A binder for this site on the DUF5071 domain-containing protein from Pseudomonadota faces a mixed surface. Helices and adjoining loops place prolines, leucines and tryptophans beside acidic side chains, so the binder must cover nonpolar patches while leaving charged groups with water or a polar partner.

The target sequence is: MRSDLAALLPKDKMDTERAKAIIALNHAEVEPLLPALLEWMQDINWPVAQVLQPFLARVGRPLAPHVRNVLETDDDVWKGWVLRHIVAESPELQAMLGGDIERLANHPTPGERAEELDILAKELLA

The starting binder, a 121-residue nanobody, is: QVQLVESGGGLVQAGGSLRLSCAASGFTFSIYPMYWYRQAPGKEREWVAAIQPVLGNTRYADSVKGRFTISRDNAKNTVYLQMNSLKPEDTAVYYCNVQVYGFYGETTDYWGQGTQVTVSA

Backbone model:
């Protein structure tokens, strides 16, 4: 693992130049950064999120454990952005996270229901 | 080689406080979520707290919310667990944990050896 990978992360939500540099790396170099990159998806309106979203939607299987970790947090808004803008665009993630999506559809927490994640999950299953 | 070393455990009276530390090495600490778990005698290991690496979002098990605080210092490669208002049921070995991601989506969980916390009535 490269010891200088942390220096490549965006400095703030406006740092699109670092985000562009990261998404130009090959996938093997990016895999250790995936959990950190998902933090920038906490608000899709952030300029960094706009740069990262299409890339993250194409990552596929390596992203699945990190999306699962997001779905296990209490940050229901973050879950929603990740589901709508990453999982919904990735058939591979939908397949790998099928159990997690079914849990959201059928047994949402009150916060998940308030963010309509159950409705979104049912649409993903249809 | 990934290494996690917990410290700061001990014996404390109910209502007291302890601060655990976990020194991390062998991976790029500042880009990984960090976790605390605990295992009481005769019970399964249970999750306690988590902290995200970049924006610092924290999450807690219901049994410790409001009493425990996870924090991290990326300059020191260290994660902390501040435990306040301790109860006898908090008695356990406390472990820090990281899930390191390799190539091709492979993951490996790493655990420290743990630090004992004993809370007397």

Residues are numbered sequentially along each chain, not by an antibody scheme. All structures and binding outcomes here are computed predictions, untested by experiment.

At the start, I31 and P33 in the binder's CDR1 loop lie against target A6, P32, L33 and P35. CDR2 residues Q52 to L55 gather around target E39, and CDR3 reaches target A28, E31 and H66. Each round mutates the baseline, the best binder so far, and mutations carry forward only if the variant improves on it.

In round 1, assuming the binder acquires T28I and N57T, the complex is predicted to be less stable. Binder T28 only grazes the target's N-terminal segment, whereas I28 rests on target L5. T57 keeps the hydrogen bond that N57 makes to target Q42 and adds contact with W78. These apparent gains do not explain the decline.

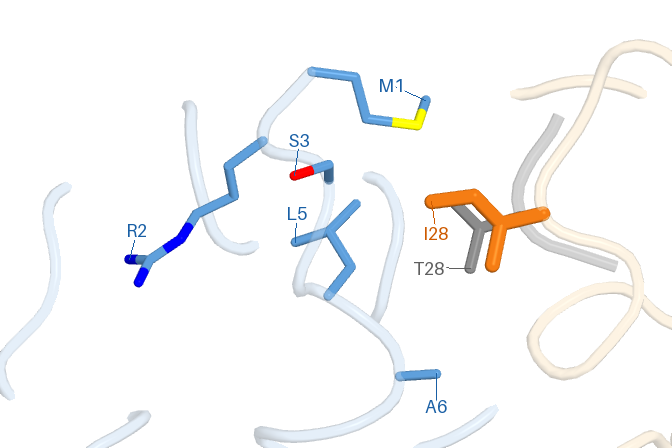
T28I is shown near target M1, S3 and L5, with the old side chain gray, the new one orange and target residues blue. In every panel, a dashed line is a polar contact in that particular model; the text goes by what most predictions agree on, which may be fewer bonds.

Round 2 pairs N57T with Q99E, and the variant is predicted to reduce binding. In the baseline, binder N57 bonds to target Q42 and binder Q99 brushes target N69. The variant cannot be placed reliably on the target, so its contacts are unknown and neither mutation can be singled out.

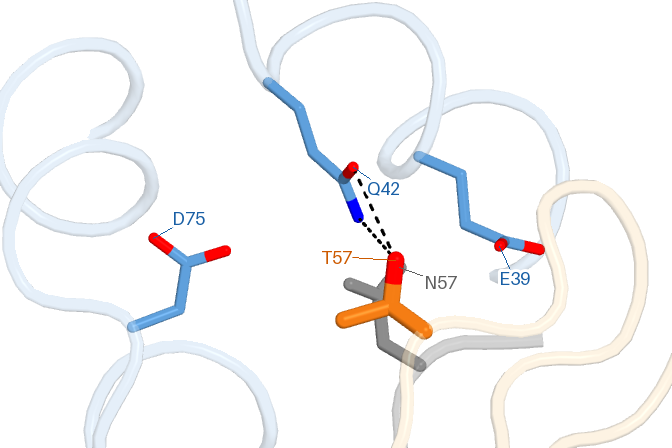
N57T is shown with target E39, Q42 and D75.

For S30V and Y101N in round 3, predicted affinity is about level with the baseline, which stays. Binder position 30 skims target A6 either way. N101 gives up the tyrosine's packing against target P35 and H66, but keeps a hydrogen bond to H66 and adds one to the E31 backbone. Polar bonds and shifts elsewhere may offset the missing ring.

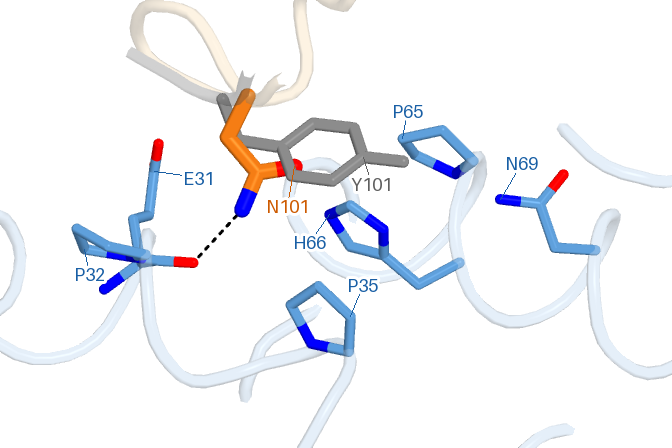
Y101N is shown among target E31, P35, H66 and N69.

The expected effect of T28I and F103M in round 4 is that binding gets neither stronger nor weaker. Binder I28 settles against target S3 and L5, closer than threonine does, and M103 meets target A28 just as phenylalanine does. The added packing brings no net benefit, and neither mutation is kept.

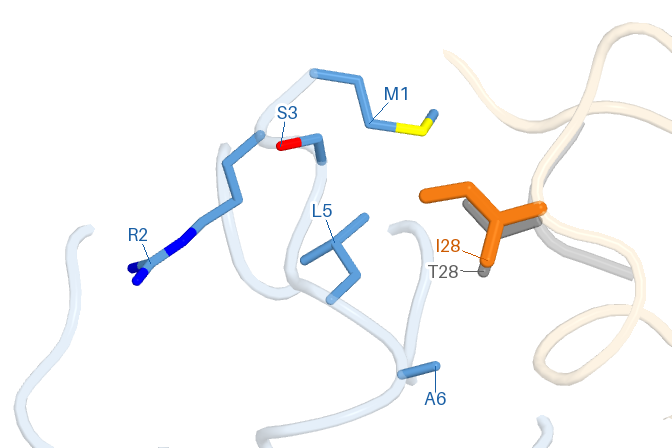
T28I is shown beside target M1, R2, S3, L5 and A6.

With I31G, P53M and L55H in round 5, the binder is predicted to hold the target far less firmly. The original side chains cover much nonpolar surface: I31 lies on target A6, P32 and L33, P53 on A36, and L55 on W40 and W46. No dependable bound structure emerges. Removing a side chain, freeing a proline-constrained backbone and adding polarity could each contribute.

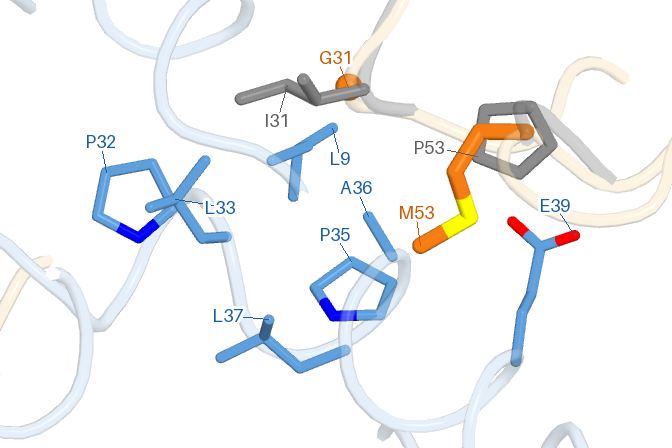
I31G and P53M are laid onto the earlier design's pose, near target P32, L33, A36 and E39.

In round 6, once the binder acquires T28I, Y32F and T107V, the modelled complex is more stable. I28 lies against target M1, S3 and L5. F32 retains the tyrosine's contact with target M1 and adds target P32, perhaps because a ring without a hydroxyl suits these nonpolar neighbours. Binder position 107 has no lasting contact before or after. The credit cannot be divided, and all three mutations enter the baseline.

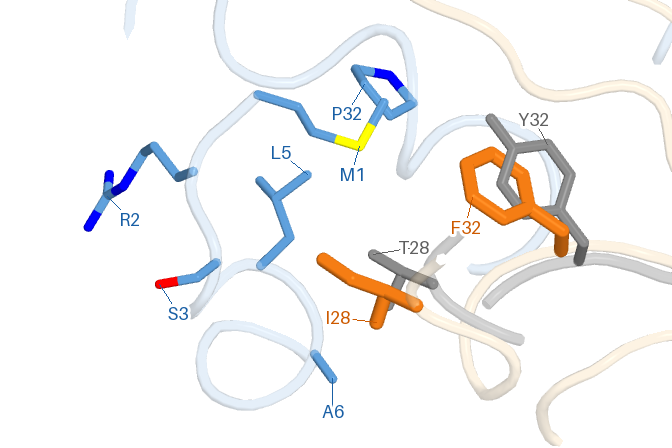
T28I and Y32F are shown with target M1, S3, L5 and P32.

Round 7 introduces V100L and Y101H, and what they do to predicted binding is reduce it. L100 loses the valine's faint contact with target M1. H101 stays against target H66, hydrogen-bonds to it and reaches P35, but binder F103 and Y104 lose packing on target M1, E29 and A28. A local gain may come at the expense of the rest of CDR3.

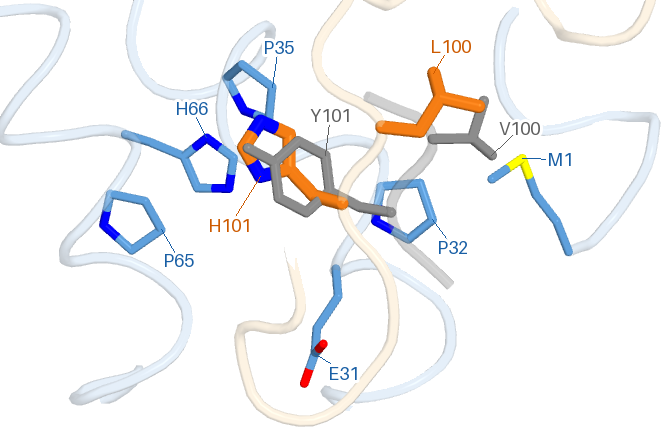
Y101H and V100L are shown with target M1, P35 and H66.

For I31V and P33F in round 8, predicted affinity falls far below the baseline. Binder I31 had covered target L5, A6, P32 and L33, while binder P33 sat on target P35. The variant has no trustworthy placement. Shortening one side chain while greatly enlarging the other plausibly spoils the fit of CDR1.

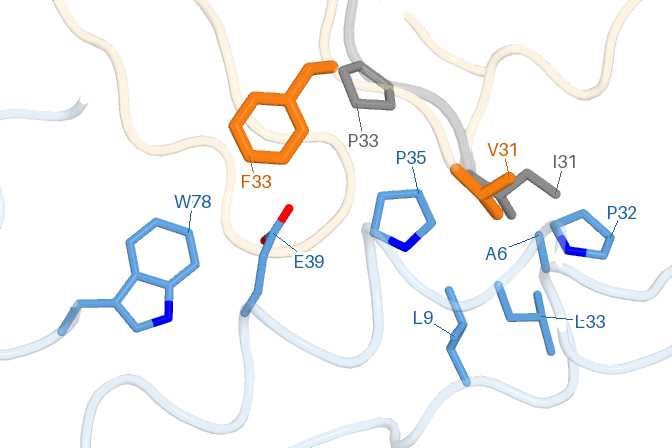
I31V and P33F are shown near target A6, P32, L33 and P35.

The expected effect of I31M, L55V and Y101M in round 9 is much weaker binding. These mutations alter all three loops, at the contacts with target L33, W40 and H66 respectively, and the new arrangement is uncertain. Every replacement is hydrophobic, which suggests that shape matters as well as nonpolar character.

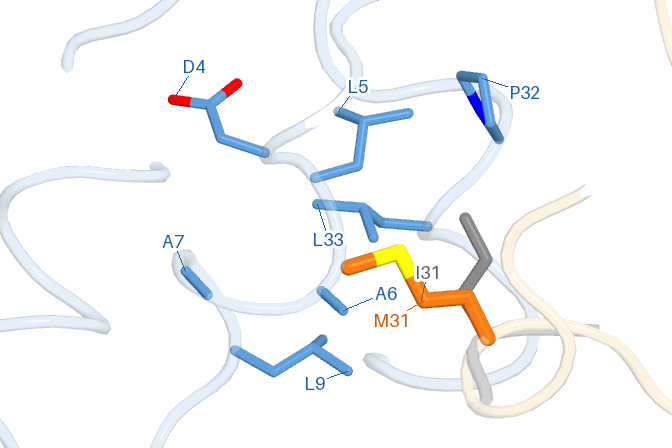
I31M is laid onto the earlier design's pose, beside target L5, A6, P32 and L33.

With R59H and V100I in round 10, the modelled binder holds the target less firmly. R59 lies along target E72 and T73, whereas H59 contacts T73, D75 and W78 and hydrogen-bonds to D74. I100 loses the light touch on target M1. Giving up arginine's positive charge beside an acidic stretch may be costly, as may the loss of binder G56's backbone bond to target E39.

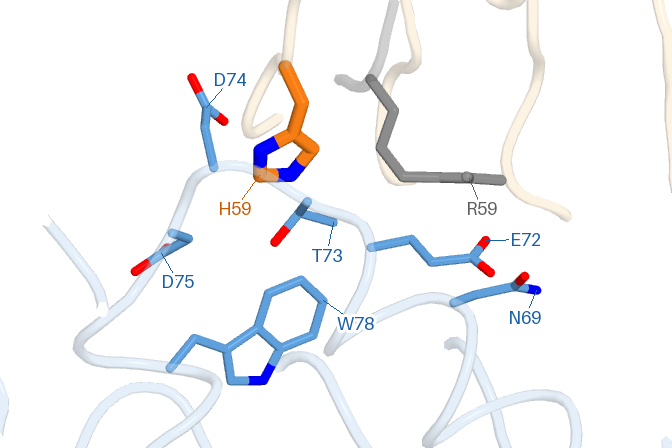
R59H is shown with target E72, T73, D74, D75 and W78.

In round 11, assuming the current baseline acquires N57T and Q99E, the complex is predicted to be more stable. T57, like the asparagine it replaces, bonds to target Q42 and leans on W78, and binder position 99 has no persistent contact in either form. The contacts do not account for the gain. Both mutations are kept, although the same pair fared worse in round 2: their effect evidently depends on the surrounding sequence.

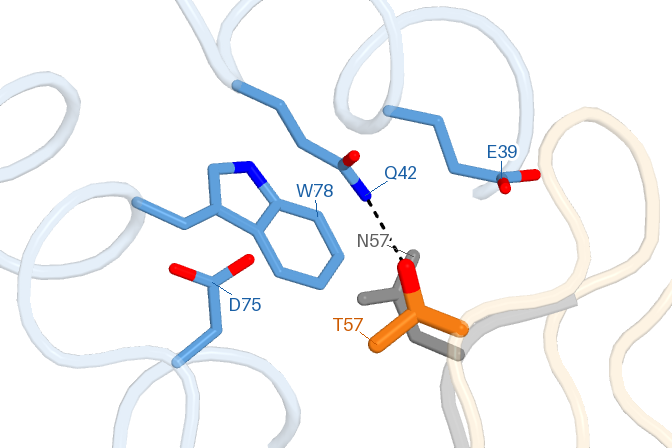
N57T is shown with target E39, Q42, D75 and W78.

Round 12 combines P33L, G56L and Y101W, which reduce computed binding. Binder L33 keeps the proline's contact with target P35, position 56 still only brushes target E39, and W101 extends from target H66 to P65. Meanwhile binder I31 parts from target P32, so the added bulk may displace existing packing.

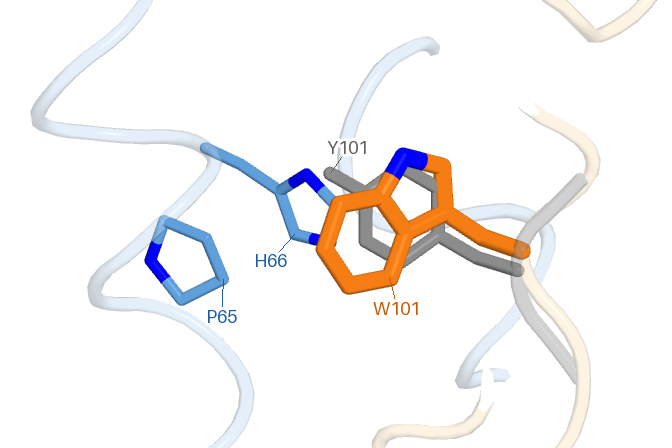
Y101W is shown beside target P65 and H66.

For Q52E and V100A in round 13, predicted affinity declines sharply. Binder Q52 normally lies against target E39 and W78, and V100 grazes target M1. No reliable complex is obtained. A carboxylate next to target E39 would be expected to repel it, although the smaller side chain at binder position 100 may also matter.

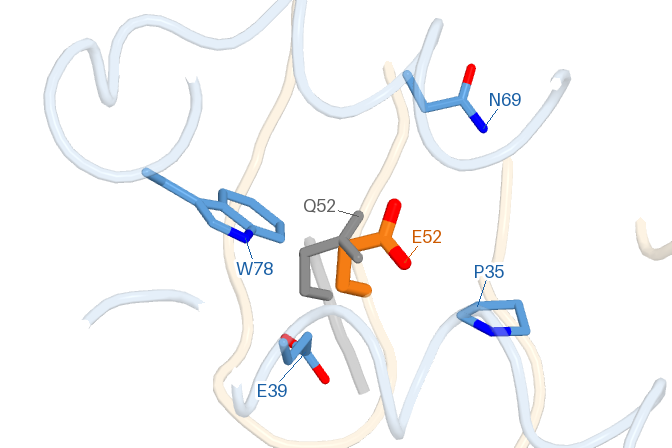
Q52E is shown with target P35, E39, N69 and W78.

The expected effect of V54D, G102N and F103I in round 14 is that binding gets far weaker. Binder V54 nestles against target A36, E39 and W40, G102 skims target E31 and P32, and F103 covers target E29 and P32. The variant's position is unresolved. Aspartate is a plausible culprit, since it brings negative charge into a largely nonpolar contact beside a glutamate.

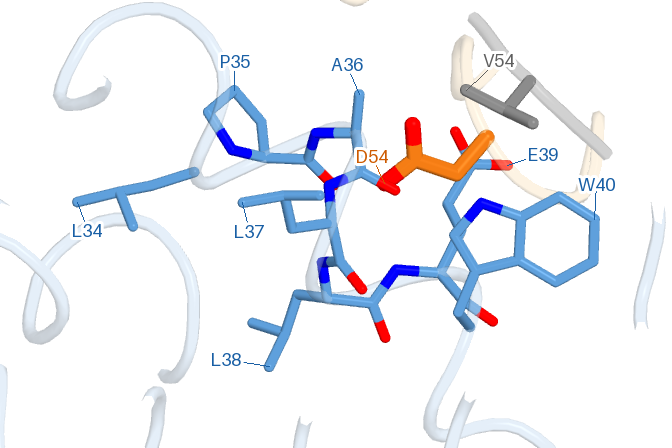
V54D is laid onto the earlier design's pose, near target A36, E39 and W40.

With S30M and P53Y in round 15, the binder is predicted to grip much less firmly. M30 loses the serine's slight contact with target A6. Y53 makes a backbone hydrogen bond to target E39, but trades the proline's packing on A36 and E39 for L9. Binder I28 and F32 both leave target M1, suggesting that the large ring pushes CDR1 out of position.

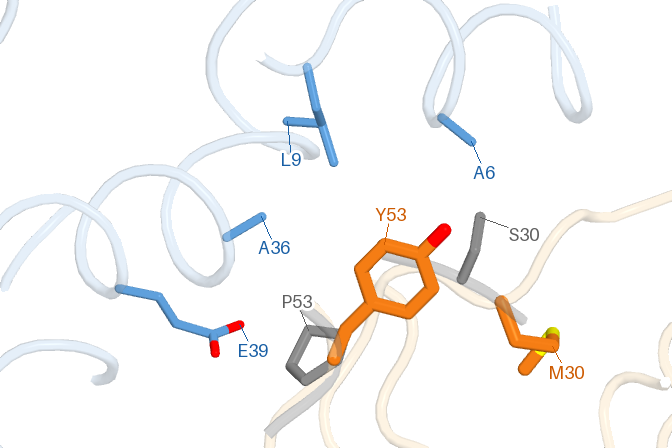
P53Y and S30M are shown with target A6, L9, A36 and E39.

In round 16, if the binder acquires V54D and F103N, the predicted complex is far less stable. Again no credible placement shows what replaces V54's contacts around target E39 or F103's with target E29 and P32. This second result strengthens the case against aspartate, but the simultaneous loss of an aromatic ring prevents a clean attribution.

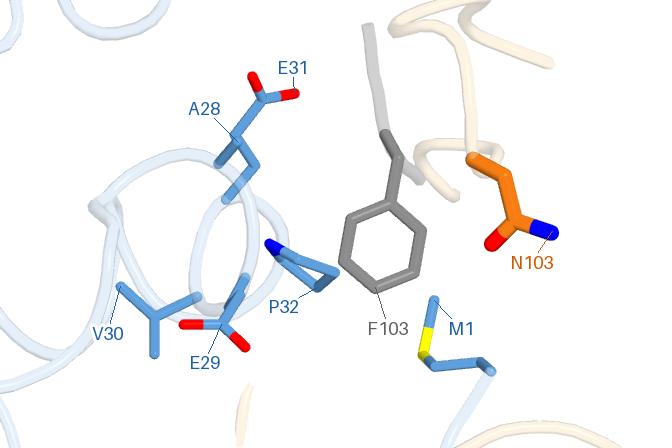
F103N is laid onto the earlier design's pose, beside target A28, E29 and P32.

Round 17 introduces I28F and I31V, which greatly reduce predicted binding. F28 touches the same target residues as isoleucine, namely M1, S3 and L5. V31 keeps target A6 and L33 but no longer reaches P32. Together with round 8, this suggests that isoleucine's extra carbon matters, though a cost from the bulkier F28 cannot be excluded.

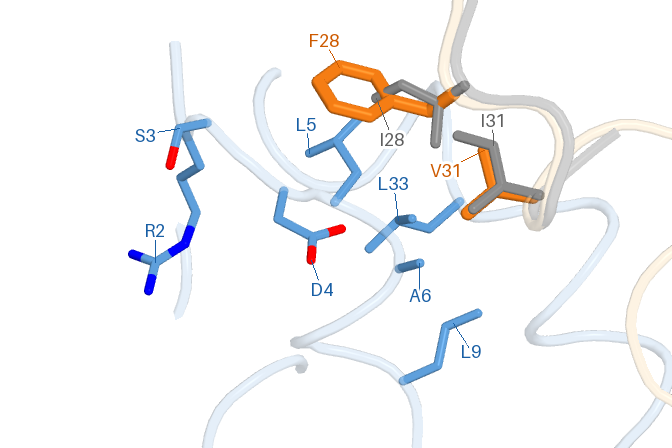
I31V and I28F are shown with target S3, L5, A6 and L33.

For F103Y and E106D in round 18, predicted affinity improves on the baseline. Y103 preserves the ring's contacts with target E29 and P32, adds M1 and A28, and hydrogen-bonds to the R2 backbone. Binder position 106 makes no sustained contact in either form. The new hydroxyl offers a plausible explanation, although it is not tested alone, and both mutations are kept.

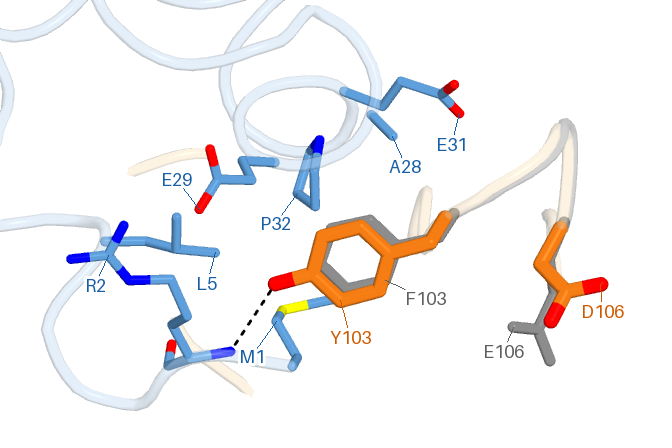
F103Y and E106D are shown with target M1, R2, A28, E29 and P32.

The best design is this last variant, which carries T28I, Y32F, N57T, Q99E, F103Y, E106D and T107V and is predicted to bind far better than the start. Its sequence is: QVQLVESGGGLVQAGGSLRLSCAASGFIFSIFPMYWYRQAPGKEREWVAAIQPVLGTTRYADSVKGRFTISRDNAKNTVYLQMNSLKPEDTAVYYCNVEVYGYYGDVTDYWGQGTQVTVSA

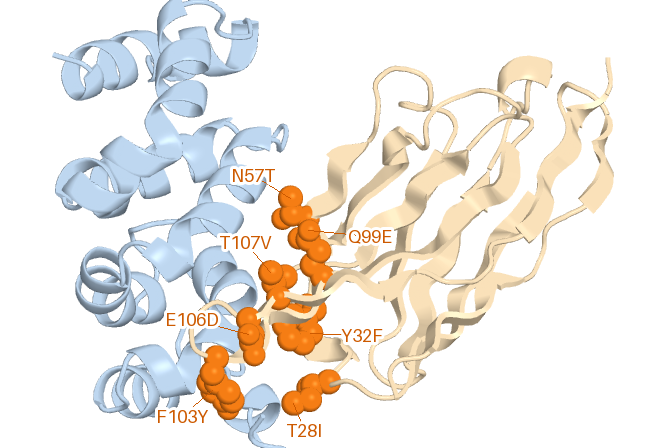
The whole final complex is shown with the target pale blue, the binder pale orange and side chains that differ from the start as orange spheres.

The predictions favor a closely fitted, nonpolar CDR1, with I28 and F32 against the target's N-terminal segment, I31 spanning target L5, A6, P32 and L33, and P33 on target P35. In CDR2 they favor neutral Q52, compact P53 and hydrophobic V54 and L55 around target E39, which takes hydrogen bonds from the loop's backbone. Nearby, a small polar residue at binder position 57 meets target Q42, while positive R59 and K65 form salt bridges with target E72 and D74. In CDR3 they favor Y103, which combines packing with a hydrogen bond, alongside backbone bonds from Y104 and G105 to target E31.

The predictions disfavor variants with acidic residues at binder positions 52 or 54, bulk in place of P33 or P53, or any of the tested replacements for I31. Because every round changes several residues, these preferences remain inferences, and an added contact is most promising when the existing fit survives it.